Biochemist: The target is a putative pterin-4-alpha-carbinolamine dehydratase from a Nitrososphaerota archaeon.

Target sequence: MSVVKLLTKAKIESELKELDGWKLDRDFITKTFEFKTFMAGIRFVNDVAQIAEEEEHHPDIHIRYTTIRLSIQTHSEGGVTEWDIGLARRIENFLHQNPVTMR

Starting binder: VDMTPEERLHMVTVQTTRIIELARMLRGASGEERKQALDSIERLIELVEDYIAEGSPEERPVFEALLARAKAVVAAQ

A model of the two together, with the target as the first chain:
Amino acid sequence: MSVVKLLTKAKIESELKELDGWKLDRDFITKTFEFKTFMAGIRFVNDVAQIAEEEEHHPDIHIRYTTIRLSIQTHSEGGVTEWDIGLARRIENFLHQNPVTMR
Amino acid sequence: VDMTPEERLHMVTVQTTRIIELARMLRGASGEERKQALDSIERLIELVEDYIAEGSPEERPVFEALLARAKAVVAAQ
């Protein structure tokens, strides 16, 4: 219903202090995840995809063997909004509650 | 992931178009709505300036022209 506006750089940086490993890269927030096995990475990708569908907001997902990078922005706004921070937080909460995913 | 030249141009085009849309909304906006629009415009300008600073010699004049046009619309409000 309400439109989410672009966050200032200062606000993004403040939010990222609570999201370990997430960084601001120009108009994206991004984090790289390392896995012990290829299939653990693929399982993570599927879990992220499910979360993204539930949130109706989707990251770019880059898969390189056991390394997965997520990059999030709100394309229609041309940068980072609270929706992007929220998605990152949702993913981190999932991982905290499901540590088996990283194996 | 590095962006292609086409992706960079597309994103700068999105950003400058959004600046223009927000600038035109200023006419009917007041209070918090106006402040939020101005804050968004400022952030978008910063982002386009980052693309300009890292742009190739071929890209920079195109991005600069897009930003200048968007800034002109902002100034006219």
């Amino acid at each position: 219903m309400s439109v989410v506006k672009l966050l200032t750089k200062a606000k993004i940086e403040s939010e990222l202090k609570e999201l370990d490993g997430w960084k601001l890269d120009r108009d994206f927030i991004t984090k790289t995840f390392e896995f012990k096995t290829f299939m653990a990475g693929i399982r993570f990708v599927n879990d992220v995809a499910q979360i993204a569908e539930e949130e109706e907001h989707h990251p770019d997902i880059h898969i390189r063997y056991t390394t997965i990078r997520l990059s999030i922005q709100t394309h229609s706004e041309g940068g980072v909004t609270e929706w992007d921070i929220g998605l990152a937080r949702r993913i981190e909460n999932f991982l905290h509650q499901n540590p088996v995913t990283m194996r | 992931v590095d962006m292609t030249p086409e992706e960079r141009l597309h994103m700068v085009t999105v950003q400058t178009t959004r600046i223009i849309e927000l600038a035109r909304m200023l006419r009917g906006a007041s209070g918090e709505e106006r402040k939020q629009a101005l804050d968004s415009i400022e952030r978008l300008i910063e982002l386009v300036e980052d693309y300009i600073a890292e742009g190739s010699p071929e890209e920079r004049p195109v991005f600069e022209a897009l930003l200048a046009r968007a800034k002109a619309v902002v100034a006219a409000q």

Structural biologist: Every structure and binding effect here is a prediction, with no assay behind it.

Biochemist: In the first trial, does H10→T/R18→K/L47→E in the binder strengthen or weaken the complex?

Structural biologist: Binder H10 hydrogen-bonds to target H75, R18 forms a salt bridge with target E77, and L47 rests against target R26 and D27. The substitutions are predicted to weaken the complex greatly. No reliable binding position emerges, and the three effects cannot be separated here.

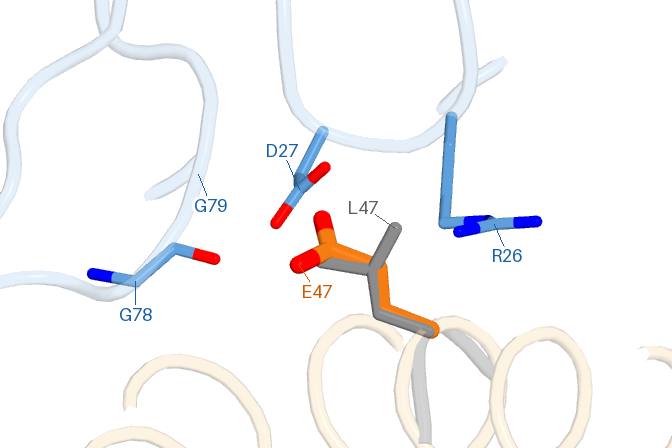
L47→E near target R26 and D27, with the old side chain gray, the new one orange and target residues blue. These views use one predicted model apiece and draw its polar contacts as dashes; the discussion ignores those that don't recur across predictions.

Biochemist: Is binding preserved, improved or reduced following H10→T alone?

Structural biologist: Besides its hydrogen bond, binder H10 lies against target H75. Predicted binding is sharply reduced. The binder has no dependable placement, perhaps because threonine is too short to replace the histidine ring.

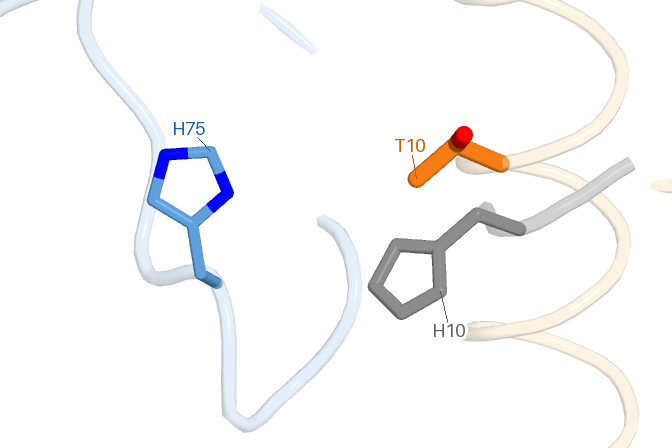
H10→T beside target H75.

Biochemist: Summarise the binding consequence of V14→A/D50→S/E54→K.

Structural biologist: Binder V14 grazes target H75, S76 and G78, while D50 and E54 meet target R26, the latter through a salt bridge. Expect much reduced binding. The modelled complex is uncertain; lysine may repel that arginine, though the other substitutions could contribute.

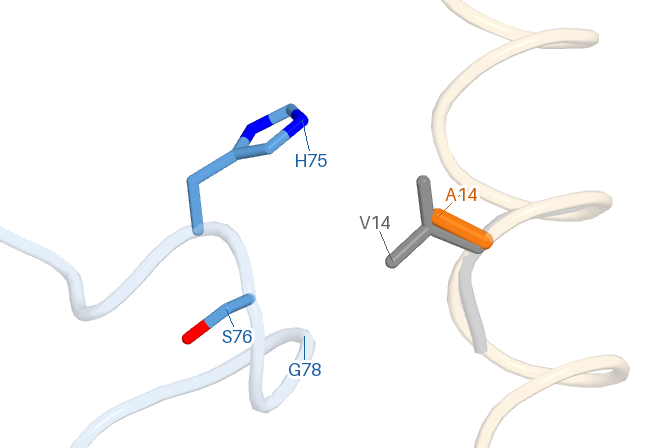
V14→A near target H75, S76 and G78.

Biochemist: Assess whether M3→L damages binding.

Structural biologist: Binder M3, in the N-terminal loop, has no consistent partner. The substitution does no damage; predicted binding improves, making this the current lead. L3 brushes target F28, while binder M11 loses target H75. Such small shifts don't clearly explain the gain.

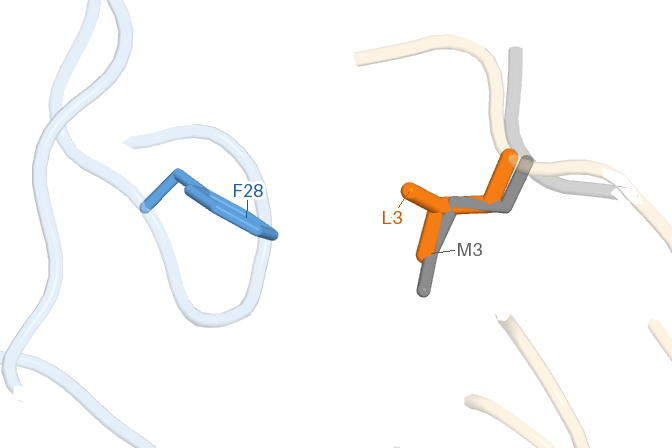
M3→L beside target F28.

Biochemist: Would swapping the current lead for the S40→A/R43→E/E54→Q variant improve our hit?

Structural biologist: Binder S40 skims target K5 and L6, R43 touches target L6 and hydrogen-bonds to the R26 backbone, and E54 pairs with target R26. No, a large predicted setback. No convincing complex forms, possibly because glutamate cannot donate that hydrogen bond and glutamine cannot form a salt bridge.

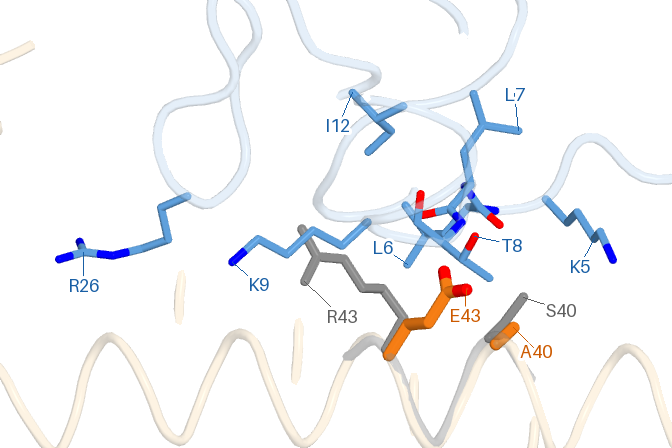
S40→A/R43→E near target K5, L6, K9 and R26.

Biochemist: Does L3→F strengthen or weaken the complex?

Structural biologist: Binder L3 only brushes target F28. Phenylalanine weakens the modelled complex considerably. It sits more firmly on F28, but binder V1 loses that contact, and binder M11 leaves target Q73 and G78 for F28. The larger ring may rearrange its neighbours unfavourably.

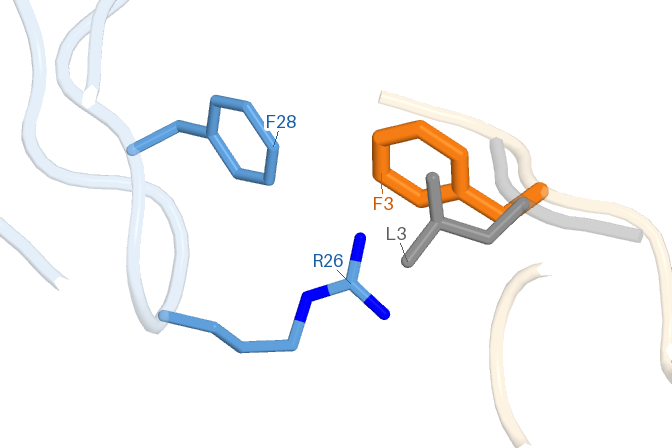
L3→F near target R26 and F28.

Biochemist: Is binding preserved, improved or reduced following Q15→S?

Structural biologist: Binder Q15, in the first helix, hydrogen-bonds to target D27 and the G78 backbone. Computed binding is greatly reduced. The binder finds no clear position, probably because serine cannot reach both partners as glutamine's amide does.

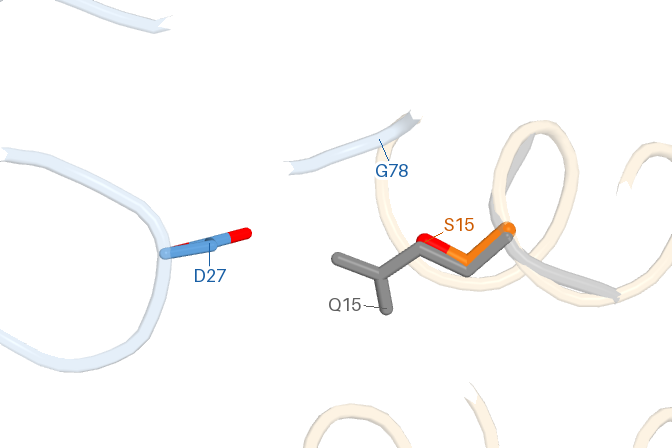
Q15→S near target D27 and G78.

Biochemist: Summarise what M11→G/L44→F/L47→F does to binding.

Structural biologist: Binder M11 contacts target Q73 and G78, L44 meets target L6, and L47 meets target R26 and D27. Much reduced binding is predicted, with no trustworthy arrangement. Glycine may loosen the first helix, while two rings on the second may crowd the interface.

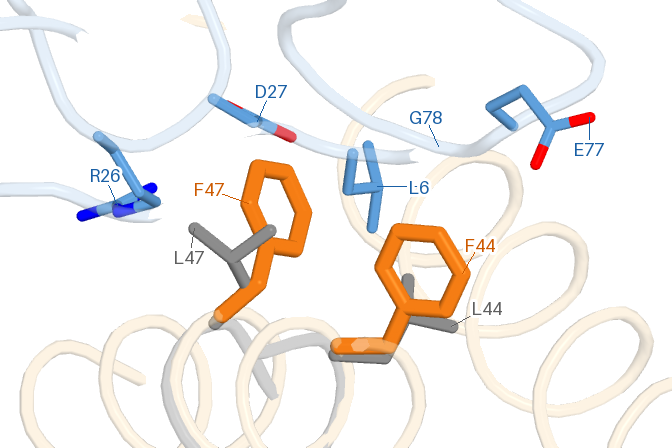
L44→F/L47→F near target L6, R26 and D27.

Biochemist: Assess whether S40→E/D50→N/E54→Q damages binding.

Structural biologist: Binder S40 lightly touches target K5 and L6, and both binder acids engage target R26. Predicted binding suffers badly. The new contacts are unresolved, but neutralising two charges beside that arginine is a plausible cause.

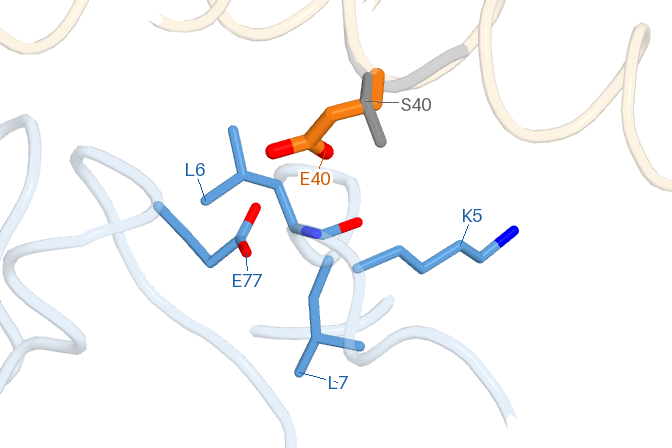
S40→E near target K5, L6 and E77.

Biochemist: Would moving to V1→A/R43→Y/L47→I improve our hit?

Structural biologist: Binder V1 touches target F28, and its backbone hydrogen-bonds to target D25. R43 meets target L6 and R26, and L47 meets target R26 and D27. Yes, a predicted improvement, and this becomes the current lead. Y43 spreads across target K9, I12, L24 and R26, keeping the backbone hydrogen bond. I47 retains leucine's partners, while A1 makes only glancing contacts. Broader packing may help, but no substitution is isolated.

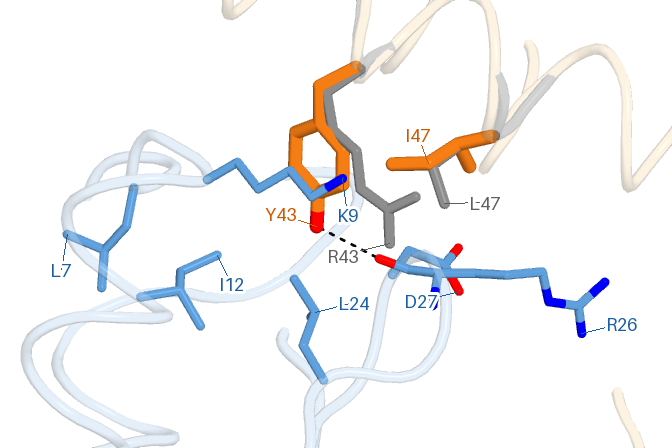
R43→Y/L47→I near target K9, I12, L24, R26 and D27.

Biochemist: Does M11→R strengthen or weaken this complex?

Structural biologist: Binder M11 now rests on target H75 and G78. Arginine is predicted to weaken the complex. It gains a salt bridge with target D27, but binder H10 loses packing and a backbone hydrogen bond with target H75. The new bridge apparently cannot offset the lost contacts.

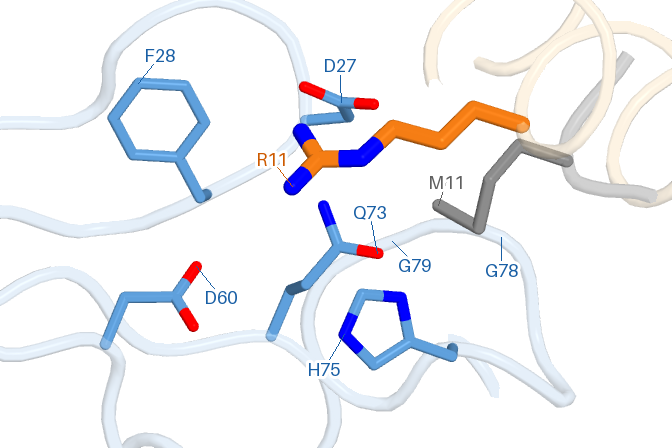
M11→R near target D27, H75 and G78.

Biochemist: Is binding preserved, improved or reduced following A1→V/A29→S/Y43→R?

Structural biologist: Binder A1 grazes target D60, H62 and R69, A29 has no regular partner, and Y43 covers target K9, I12, L24 and R26. Predicted binding is improved, so this becomes the current lead. V1 regains target D25 and F28 and adds S71. R43 meets target L6, K9 and the R26 backbone, while loop residue S29 has no lasting contact. Re-anchoring the N-terminus may help, though the credit cannot be divided.

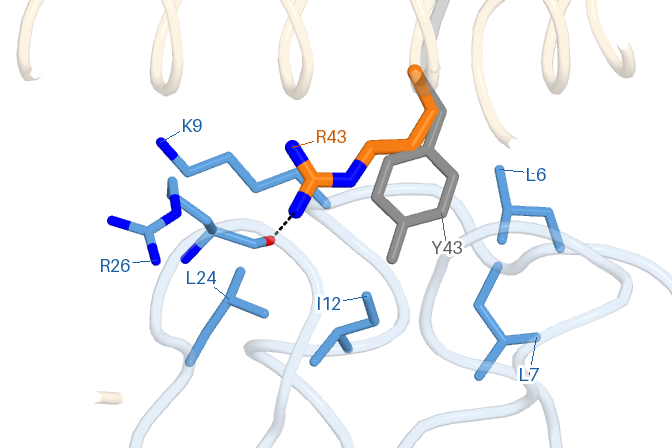
Y43→R near target L6, K9 and R26.

Biochemist: Summarise the binding consequence of V1→S/D2→N/I47→N.

Structural biologist: Binder V1 engages target D25, F28 and S71, D2 forms a salt bridge with target R69, and I47 leans on target D27. Expect greatly reduced binding. Placement becomes uncertain, perhaps because two hydrophobic side chains and a charge pair disappear together.

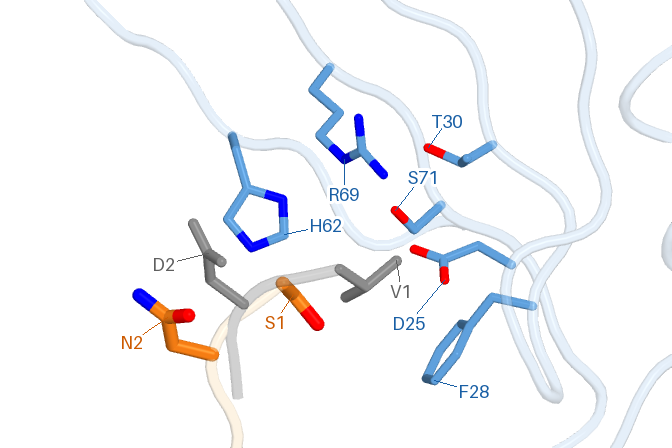
V1→S/D2→N near target D25, F28, R69 and S71.

Biochemist: Assess whether M11→R damages binding in the current lead.

Structural biologist: Here binder M11 touches target Q73 and H75. The substitution does no evident damage; predicted binding is about the same, and the lead keeps methionine. R11 forms salt bridges with both target D27 and D60. The added bridge may explain why this background tolerates arginine better.

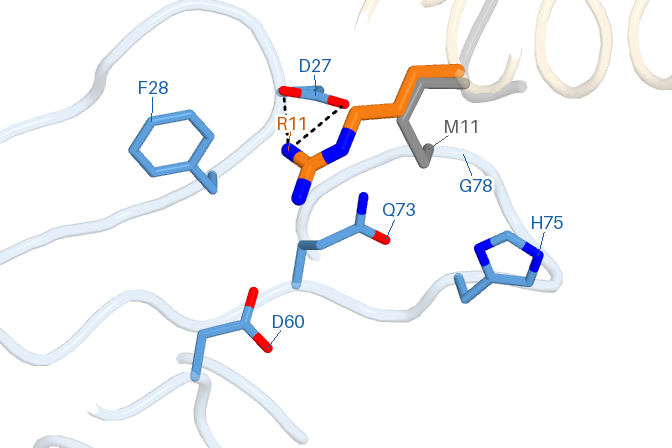
M11→R near target D27, D60, Q73 and H75.

Biochemist: Would swapping the current lead for E54→R improve our hit?

Structural biologist: Binder E54 forms its salt bridge with target R26. No, a major predicted setback. No reliable complex emerges, most likely because attraction becomes repulsion. That fits the earlier losses involving lysine or glutamine here.

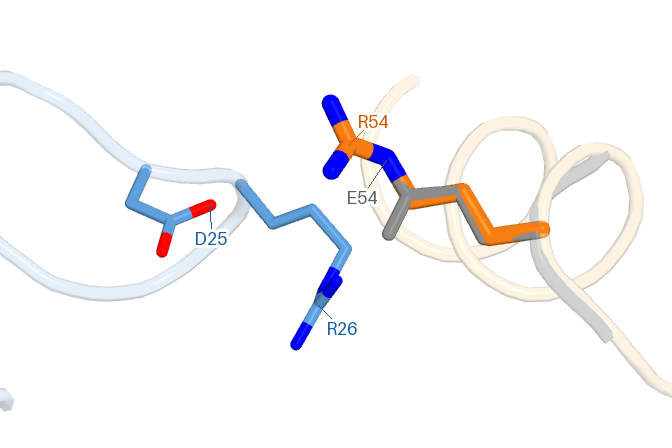
E54→R near target D25 and R26.

Biochemist: Does V1→R/L3→I/E46→P strengthen or weaken the complex?

Structural biologist: Binder V1 and L3 both sit against target F28, and E46 skims target K9. The predicted complex is greatly weakened, its geometry unclear. Proline may disrupt the second helix, and the other substitutions may spoil the fit around F28.

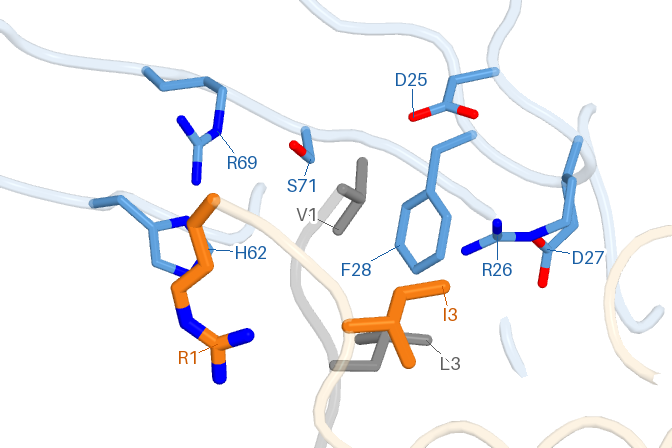
V1→R/L3→I near target D25, F28 and R69.

Biochemist: Is binding preserved, improved or reduced following R18→E/R43→L/Y51→H?

Structural biologist: Binder R18 pairs with target E77, R43 hydrogen-bonds to the target's R26 backbone, and Y51 lies on target R26 and hydrogen-bonds to D27. Computed binding is sharply reduced, without a settled position. Glutamate probably repels E77, and both hydrogen bonds may be lost.

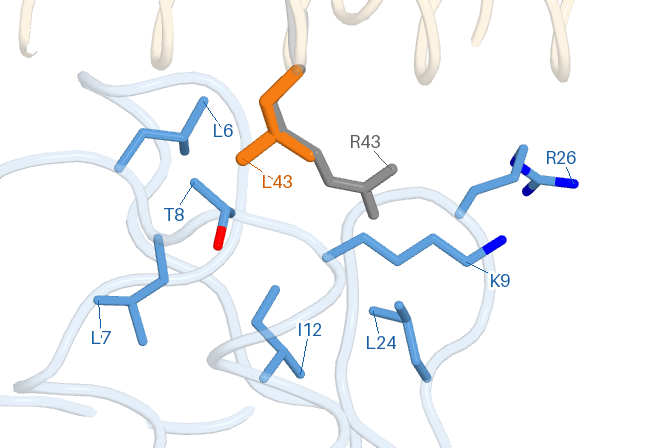
R43→L near target L6, K9 and R26.

Biochemist: Summarise what Q15→N/D50→E/Y51→T does to binding.

Structural biologist: Binder Q15 and Y51 both hydrogen-bond to target D27, and D50 touches target R26. Much reduced binding is predicted. The new interface is uncertain, but the shorter asparagine and threonine may fail to reach D27.

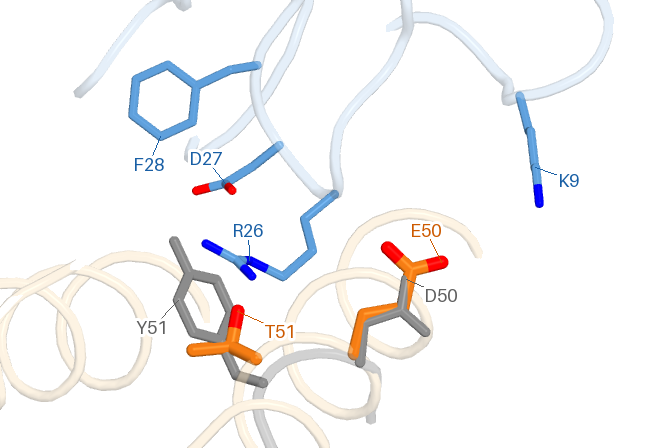
D50→E/Y51→T near target R26 and D27.

Biochemist: Which design comes out best overall?

Structural biologist: The current lead, which is predicted to bind far better than the start. Its net substitutions are M3→L/A29→S/L47→I, since positions 1 and 43 return to their original residues.

Final binder: VDLTPEERLHMVTVQTTRIIELARMLRGSSGEERKQALDSIERLIEIVEDYIAEGSPEERPVFEALLARAKAVVAAQ

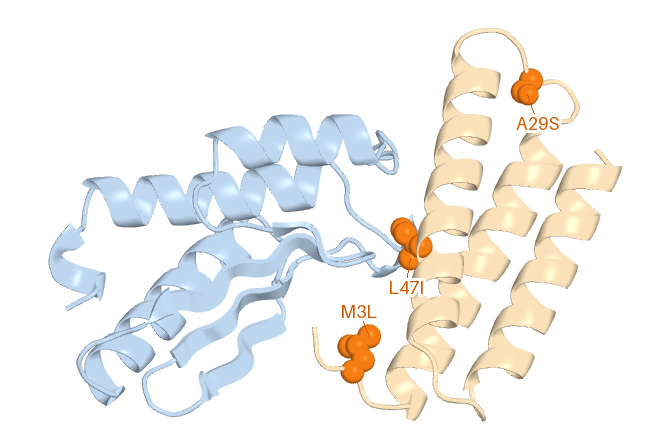
The final complex, with the target pale blue, the binder pale orange and side chains that differ from the start as orange spheres.

Biochemist: What does this target want from a binder?

Structural biologist: The predictions favor well-matched polar partners for two target loops. Binder Q15 has the length to link target D27 and G78, and acidic E54 pairs with target R26. Single substitutions support both, and also support histidine at binder position 10, although it is not a main contact in the final model.

They also favor modest hydrophobic side chains, binder V1 and L3, against target F28, and methionine at position 11, where arginine at best breaks even. Evidence elsewhere comes from combined substitutions and is less specific. It favors binder D2 and R18 opposite target R69 and E77, a long hydrogen-bond donor at 43, aliphatic L44 and I47, and D50 and Y51 beside target R26.

The predictions argue against shortening binder H10 or Q15, reversing the charge of E54, or placing phenylalanine at position 3. More tentatively, they disfavor removing the interface's charge pairs or putting glycine or proline into the helices.